Biochemist: The target is the sulfur reduction protein DsrE, with this sequence: MNAAPGADSGVAGTADDRPPQVVLIESQGWCAPVDAGLRRDAVAQARAGRAVLMYLIEDACVLARPGSDAALDELRQAGGRLLVDRFSLEQRGLAGIPLAPGARVADMDELAELVVRPDIQVVWH

The starting binder is this nanobody: EVQLVESGGGLVQAGESLRLSCAASGSISGANFMGWYRQPPGKQREGVAAILRSGTIAYAESVKGRFAISKANAKNTVYLQMNSLRPEDTAVYYCKVNIRGRDYWGQGTQVTVSS

Folding the sequences together gives this model.
């Protein structure tokens, strides 16, 4: 009853409310050899212990579907957070779709609040 | 390469206004976001305002209601209107523009607010 997602000792019951250290914005779906590079970088940083948040906008919002991208599954397992833009989903007729575990829908106001912070590394593709 | 030059800083008294401009050497119409940051004397740089390509704007809590960010794409310029200035707004102000995944920073303009 006290197991947390990830089941690691010492993390049960702890909410991950840390401010992100890295925010990566993905705007393109899976279509070209370099498209996965940003997601692989996000996984590497999360595995190194950084607080990572990936924000999916525009065509990349399709990656929020369960099982759609192995790197995003790895990101969540490494403690990274995944947000997907509501407006992007609505424009593509994807409002209300099931989301990958741990992902949530967000609005651009939340992204703007992150971008204005000076100590967050922002990578935008 | 894009170069950014800030202007409009100076010495003013508390309660007065200033308008900062950031002129870009290239087009900013495709920028992912633009922002203003400031470094108070002896402190780390802090965020002031940002505008995303979508038009969504965020402000630091300490400046909400007093500062307004805007852009003029035709002039390749980002602005910061600063009203009701306070001594704690004293800082070097920098603009930043993110274009095609790269950050470009200006050299900064000094704003000093005396009581």
């Amino acid at each position: 009853m006290n197991a947390a997602p990830g089941a690691d000792s010492g993390v049960a019951g702890t909410a991950d409310d840390r401010p992100p250290q890295v925010v990566l914005i993905e705007s393109q779906g899976w279509c070209a050899p370099v498209d996965a590079g940003l997601r692989r970088d996000a996984v590497a940083q999360a595995r190194a212990g950084r607080a990572v948040l990936m924000y999916l906008i525009e065509d990349a919002c399709v990656l929020a579907r369960p099982g759609s991208d192995a790197a995003l599954d790895e990101l969540r397992q490494a403690g990274g957070r995944l947000l997907v833009d509501r407006f992007s989903l609505e424009q593509r007729g994807l409002a209300g779709i099931p989301l990958a575990p741990g992902a949530r829908v967000a609005d651009m106001d939340e992204l703007a609040e992150l971008v204005v912070r000076p100590d967050i590394q922002v990578v935008w593709h | 390469e894009v170069q950014l030059v800030e202007s409009g800083g100076g010495l003013v008294q508390a309660g007065e206004s200033l308008r900062l401009s950031c002129a870009a050497s290239g087009s900013i119409s495709g920028a992912n976001f633009m922002g203003w940051y400031r470094q108070p004397p002896g402190k780390q740089r802090e965020g002031v305002a940002a505008i995303l390509r979508s038009g969504t704007i965020a402000y630091a809590e300490s400046v909400k209601g007093r500062f307004a960010i805007s852009k003029a794409n035709a002039k390749n310029t980002v602005y910061l209107q600063m009203n009701s200035l306070r001594p704690e707004d004293t800082a070097v102000y920098y603009c930043k523009v993110n274009i095609r995944g790269r950050d470009y920073w200006g050299q900064g303009t000094q704003v000093t607010v005396s009581s």

Where do they meet?

Structural biologist: Mainly along the target's helical stretch from Met108 to Val116, and at its Trp124 on a strand. The nanobody contributes its CDR1 and CDR2 loops and framework Tyr37, numbered sequentially rather than by an antibody scheme. All structures and binding outcomes here are computed, not measured.

Biochemist: The first step is Ile57 to Val in the binder's CDR2, where isoleucine grazes the target's Ala112. Does it reduce the predicted hold?

Structural biologist: No, the hold is essentially unaffected. Valine grazes Ala112 too, so the missing carbon probably contributed little. The starting design remains the running best.

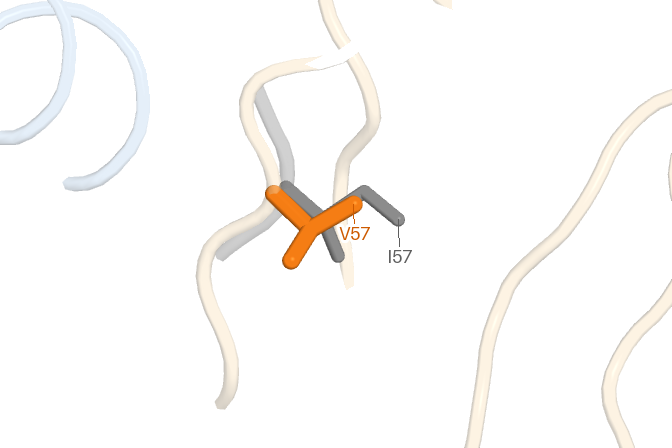
Ile57 to Val, old side chain gray and new orange, with no target residue near enough to draw in the blue used for the target. The close-ups each come from a single predicted structure, whose polar contacts are dashed; a bond that most other predictions lack is treated as absent in the text.

Biochemist: Thr56 in CDR2 rests against the target's Met108 and Asp109. Is the Thr56 to Tyr variant predicted to bind worse?

Structural biologist: Yes, far worse. Tyrosine touches the same two residues, so the contacts don't explain it, though the ring may be too bulky here. Threonine stays.

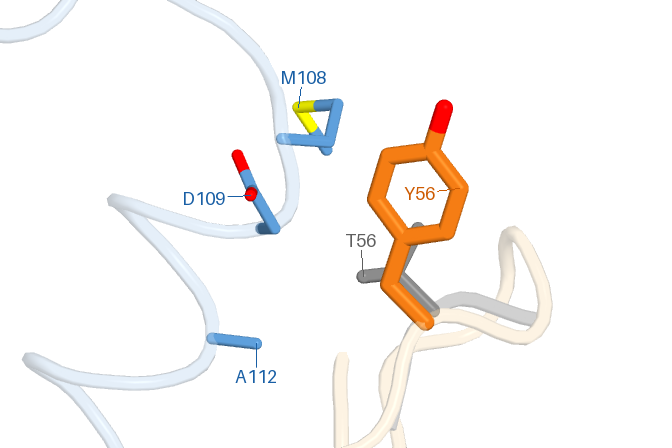
Thr56 to Tyr, with the target's Met108, Asp109 and Ala112.

Biochemist: In CDR2, Arg53 forms a salt bridge with the target's Glu58, and Tyr59 brushes its Glu113. Is predicted binding worse or better with Arg53 to Lys plus Tyr59 to Thr?

Structural biologist: Neither; it is about unchanged. Both new residues lack steady target contacts, which suggests the salt bridge was worth little. The pair is not kept.

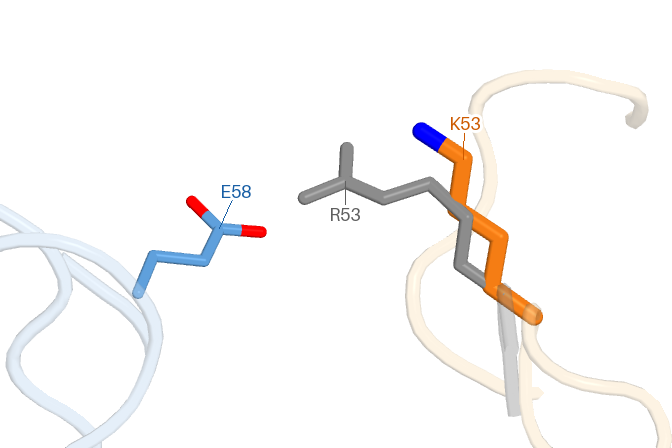
Arg53 to Lys, with the target's Glu58.

Biochemist: Gly101 in CDR3 only skims the target's Trp124. For Gly101 to Arg, is the prediction gain, loss or wash?

Structural biologist: Gain. Arginine lies against the target's His125, probably supplying reach and contact surface that glycine lacks. This becomes the running best.

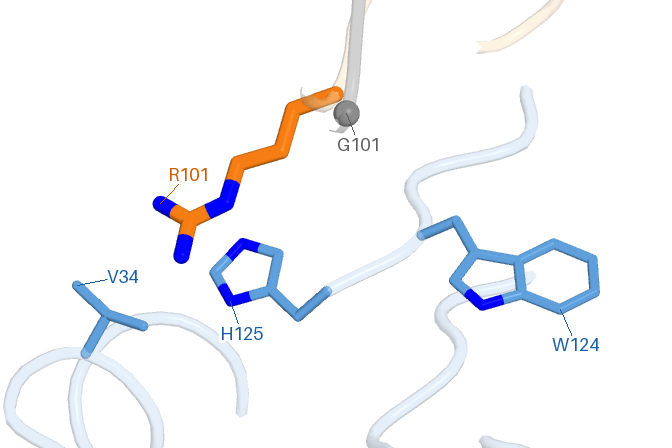
Gly101 to Arg, with the target's Val34, Trp124 and His125.

Biochemist: Asn98 in CDR3 lightly touches the target's Val122 and Trp124. What is the expected outcome of Asn98 to Tyr?

Structural biologist: Probably much diminished binding. Tyrosine contacts the target's Trp124 and hydrogen-bonds to its Ser27 and His125 backbone, but the nanobody shifts. Binder Asn32 leaves Trp124, Phe33 leaves Val122, and Tyr37 loses its hydrogen bond to the target's Val115 backbone. Those losses seem to outweigh the additions, and asparagine stays.

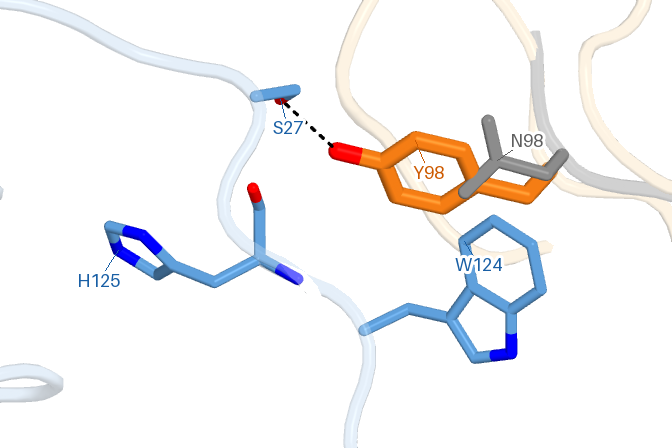
Asn98 to Tyr, with the old binder laid onto the new pose, beside the target's Ser27, Trp124 and His125.

Biochemist: Does Arg53 to Tyr, at the CDR2 residue paired with the target's Glu58, weaken the modelled hold?

Structural biologist: No, it becomes firmer. Tyrosine hydrogen-bonds to Glu58 and nestles against the target's Ile57, Met108 and Trp124, while binder Leu52 picks up Met108. The ring likely suits that hydrophobic patch while its hydroxyl satisfies the acid. Tyr53 joins Arg101 in the running best.

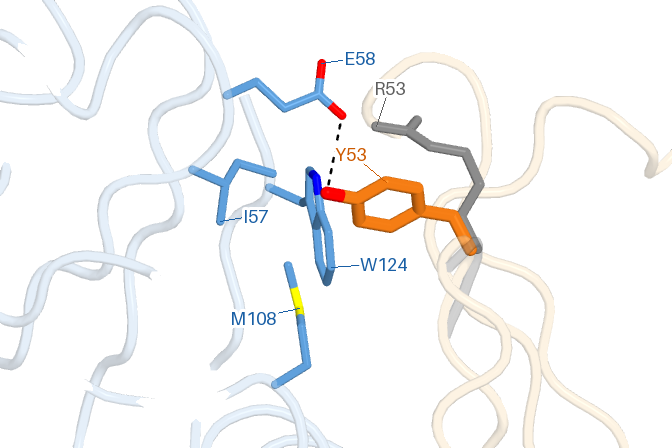
Arg53 to Tyr, with the target's Ile57, Glu58, Met108 and Trp124.

Biochemist: In CDR2, Ala50 touches the target's Val116, and Leu52 its Met108, Leu111, Ala112, Val115 and Trp124. With Ala50 to Thr and Leu52 to Ala, should we expect worse binding?

Structural biologist: Yes, far worse, and no reliable complex emerges. Shrinking leucine plausibly hollows out the hydrophobic center, but threonine could also crowd Val116, and the two effects can't be separated. Both are dropped.

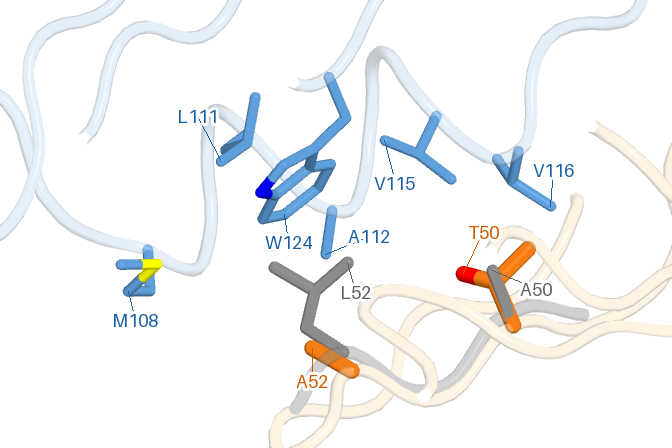
Leu52 to Ala and Ala50 to Thr, laid onto the earlier pose, with the target's Met108, Leu111, Ala112, Val115, Val116 and Trp124.

Biochemist: With Tyr53 present, CDR3's Asn98 just brushes the target's Trp124. Is predicted binding worse or better with Asn98 to Tyr now?

Structural biologist: Much worse. The model finds no convincing placement for the nanobody, so there are no contacts to interpret. The running best stands.

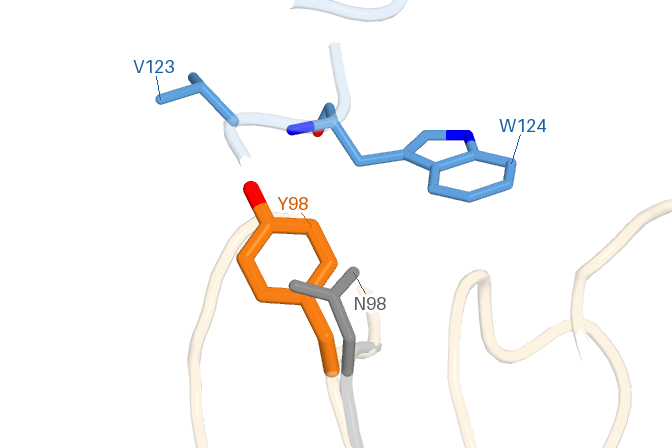
Asn98 to Tyr, laid onto the earlier pose, with the target's Val123 and Trp124.

Biochemist: Phe33 in CDR1 sits against the target's Val115 and Trp124. Is Phe33 to Tyr a predicted gain, loss or wash?

Structural biologist: Wash. The ring keeps both contacts, and the added hydroxyl apparently finds no partner. Phenylalanine stays.

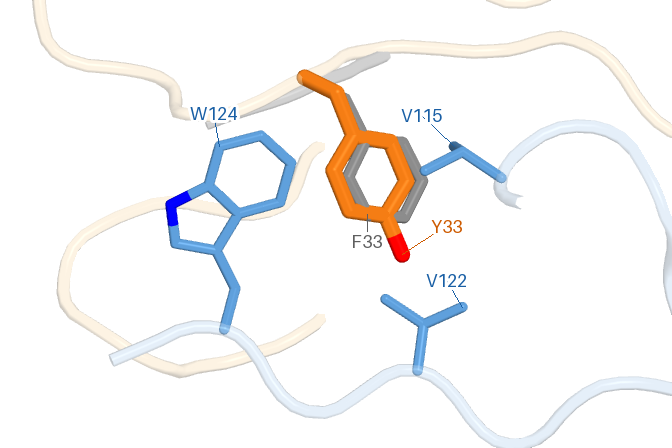
Phe33 to Tyr, with the target's Val115, Val122 and Trp124.

Biochemist: Ala58 in CDR2 meets the target's Ala112, Glu113 and Val116, while Arg101 in CDR3 touches and hydrogen-bonds to its His125. What is expected from Ala58 to Ser with Arg101 to Ser?

Structural biologist: Probably far weaker binding. Ser58 keeps Ala112 and Glu113 but loses Val116. Ser101 gives up His125 for a hydrogen bond to the target's Trp124 backbone. Either loss of contact could be responsible, and neither replacement is kept.

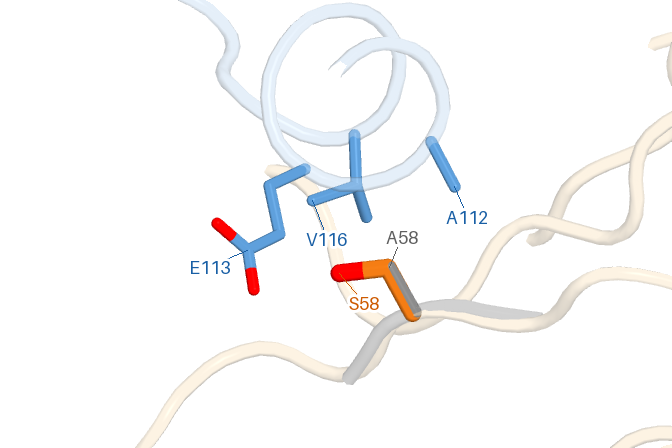
Ala58 to Ser, with the target's Ala112, Glu113 and Val116.

Biochemist: CDR1's Phe33 touches the target's Val115 and Trp124, and CDR2's Ala50 its Val116. Do Phe33 to Leu and Ala50 to Ile together loosen the predicted hold?

Structural biologist: Yes, greatly. Ile50 spreads across Ala112, Val115 and Val116, while Leu33 retains only Trp124. Some contacts appear elsewhere, but binder Tyr37 loses its backbone hydrogen bond, Asn32 its hydrogen bond to Trp124, and Tyr53 its contact with that ring. Added bulk at 50, the missing ring at 33, or both may unsettle the fit. The pair is discarded.

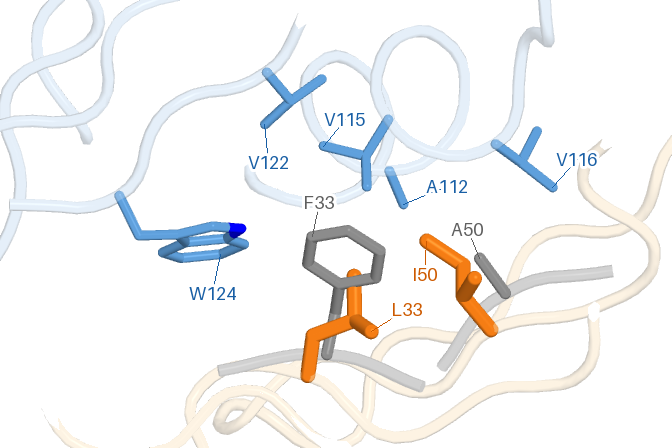
Ala50 to Ile and Phe33 to Leu, with the target's Ala112, Val115, Val116, Val122 and Trp124.

Biochemist: Ser54 in CDR2 grazes the target's Met108, and Asn98 in CDR3 its Trp124. Is the variant with Ser54 to Asn and Asn98 to Tyr predicted to bind worse?

Structural biologist: No, better. Tyr98 lies on the target's Val122 and Trp124 and hydrogen-bonds to the Trp124 backbone, though binder Asn32 loses its hydrogen bond to that residue. Asn54 still only grazes Met108. Tyr98 alone fares badly on this same background, so it seems to depend on Asn54, for reasons the contacts don't reveal. Both enter the running best.

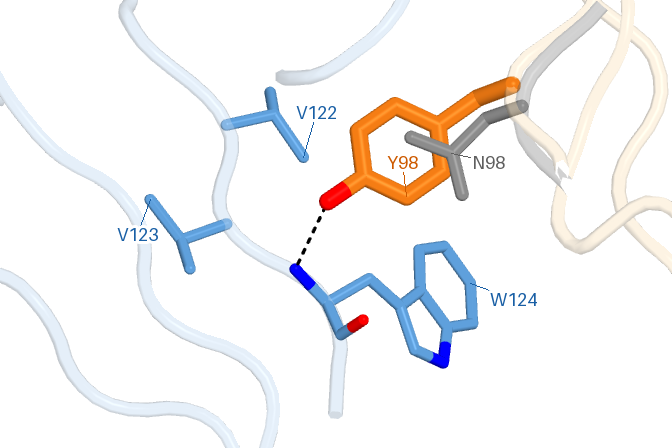
Asn98 to Tyr, with the target's Val122, Val123 and Trp124.

Biochemist: Asn32 in CDR1 leans on the target's Trp124. Is modelled binding worse or better with Asn32 to Asp?

Structural biologist: Neither, really. Aspartate makes the same contact, suggesting that the similar shape matters more than the charge. Asparagine stays.

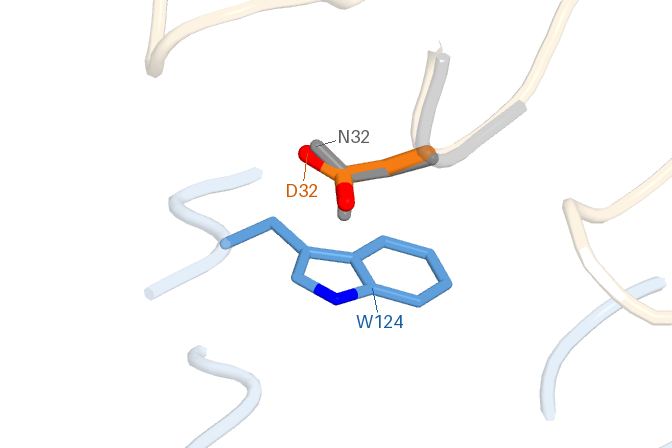
Asn32 to Asp, with the target's Trp124.

Biochemist: In CDR2, Tyr53 contacts the target's Ile57, Met108 and Trp124 and hydrogen-bonds to its Glu58, while Ala58 meets its Ala112 and Glu113. Tyr53 to Lys with Ala58 to Arg: predicted gain, loss or wash?

Structural biologist: A large loss. Arg58 keeps both contacts and adds a salt bridge to Glu113, but Lys53 holds nothing steadily and binder Leu52 loses Met108. The charge pair probably can't repay the lost ring, though arginine may carry its own cost. Neither is kept.

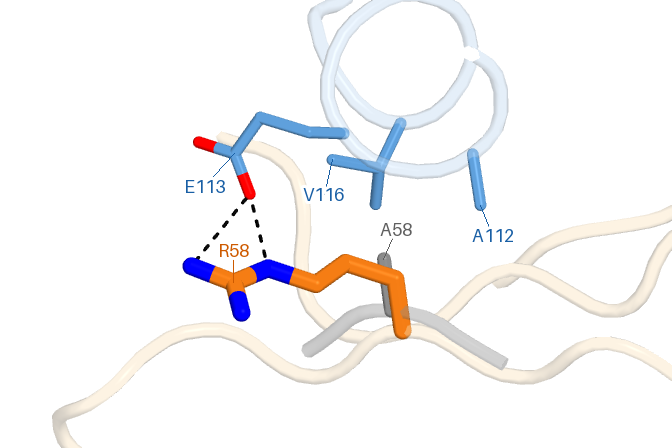
Ala58 to Arg, with the target's Ala112, Glu113 and Val116.

Biochemist: At those same two binder positions, with the same starting contacts, what is the expected outcome of Tyr53 to Leu and Ala58 to Glu?

Structural biologist: Probably far poorer binding, with no trustworthy pose. Leucine cannot hydrogen-bond to the target's Glu58, and the new glutamate might repel its Glu113. Either could contribute, and the running best is unchanged.

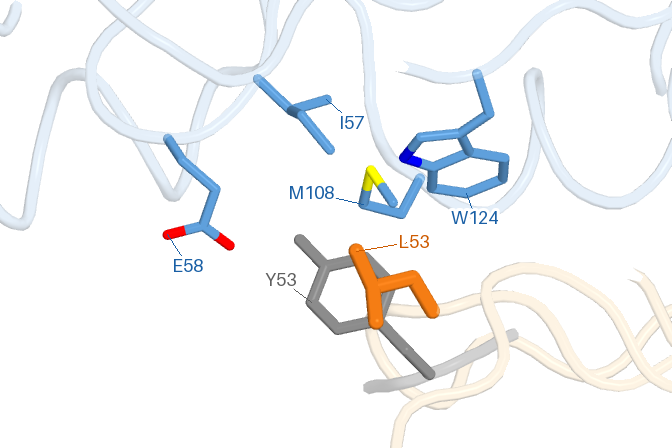
Tyr53 to Leu, laid onto the earlier pose, with the target's Ile57, Glu58, Met108 and Trp124.

Biochemist: Arg101 in CDR3 rests on the target's His125. Does Arg101 to Leu reduce the computed hold?

Structural biologist: No, it is about the same. Leucine also rests on His125, so side-chain bulk seems to matter more than positive charge. Arginine stays.

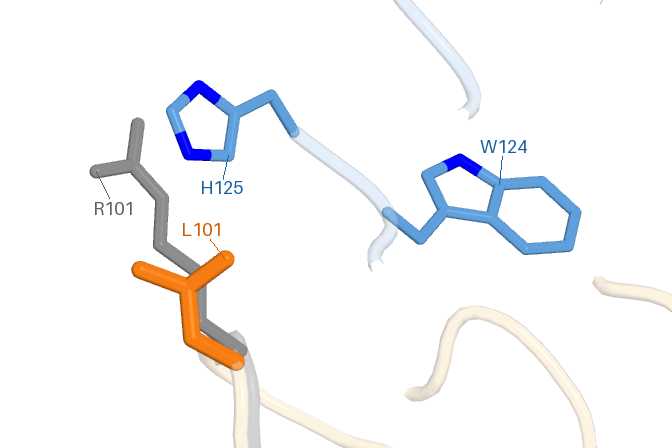
Arg101 to Leu, with the target's Trp124 and His125.

Biochemist: Which design is best overall?

Structural biologist: The one carrying Arg53 to Tyr, Ser54 to Asn, Asn98 to Tyr and Gly101 to Arg. It is predicted to bind far better than the start, with a confidently modelled interface. Its sequence is: EVQLVESGGGLVQAGESLRLSCAASGSISGANFMGWYRQPPGKQREGVAAILYNGTIAYAESVKGRFAISKANAKNTVYLQMNSLRPEDTAVYYCKVYIRRRDYWGQGTQVTVSS

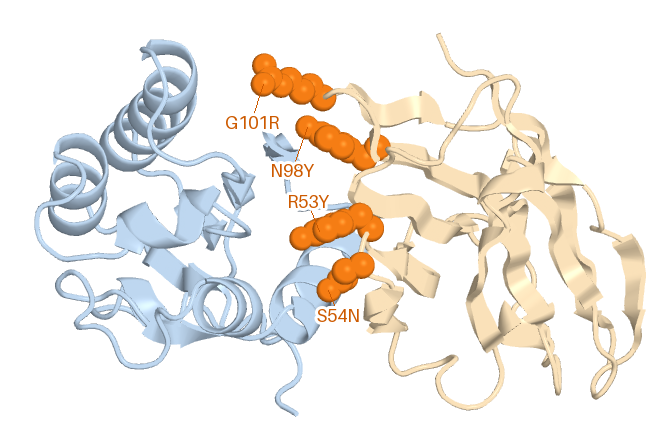
The final complex, target pale blue and binder pale orange, with side chains that differ from the start as orange spheres.

Biochemist: So what does this target want from a binder?

Structural biologist: The predictions favor hydrophobic cover for its helix and Trp124, edged with hydrogen bonds. On the binder, that means an aromatic ring at 33, leucine at 52, and tyrosine at 53, which combines nonpolar contact with a bond to the target's Glu58. Framework Tyr37 bonds to the target's Val115 backbone. In CDR3, they favor arginine or leucine at 101 against the target's His125, and tyrosine at 98 along its strand, but only alongside Asn54.

They also favor keeping binder positions 50, 56 and 58 small where they face the helix, although the evidence for Ala50, Leu52 and Ala58 comes from paired replacements. Avoid tyrosine at 56, and avoid giving up the ring at 53 for a salt bridge. Extra contacts are not expected to help when they displace those already holding the nanobody in place.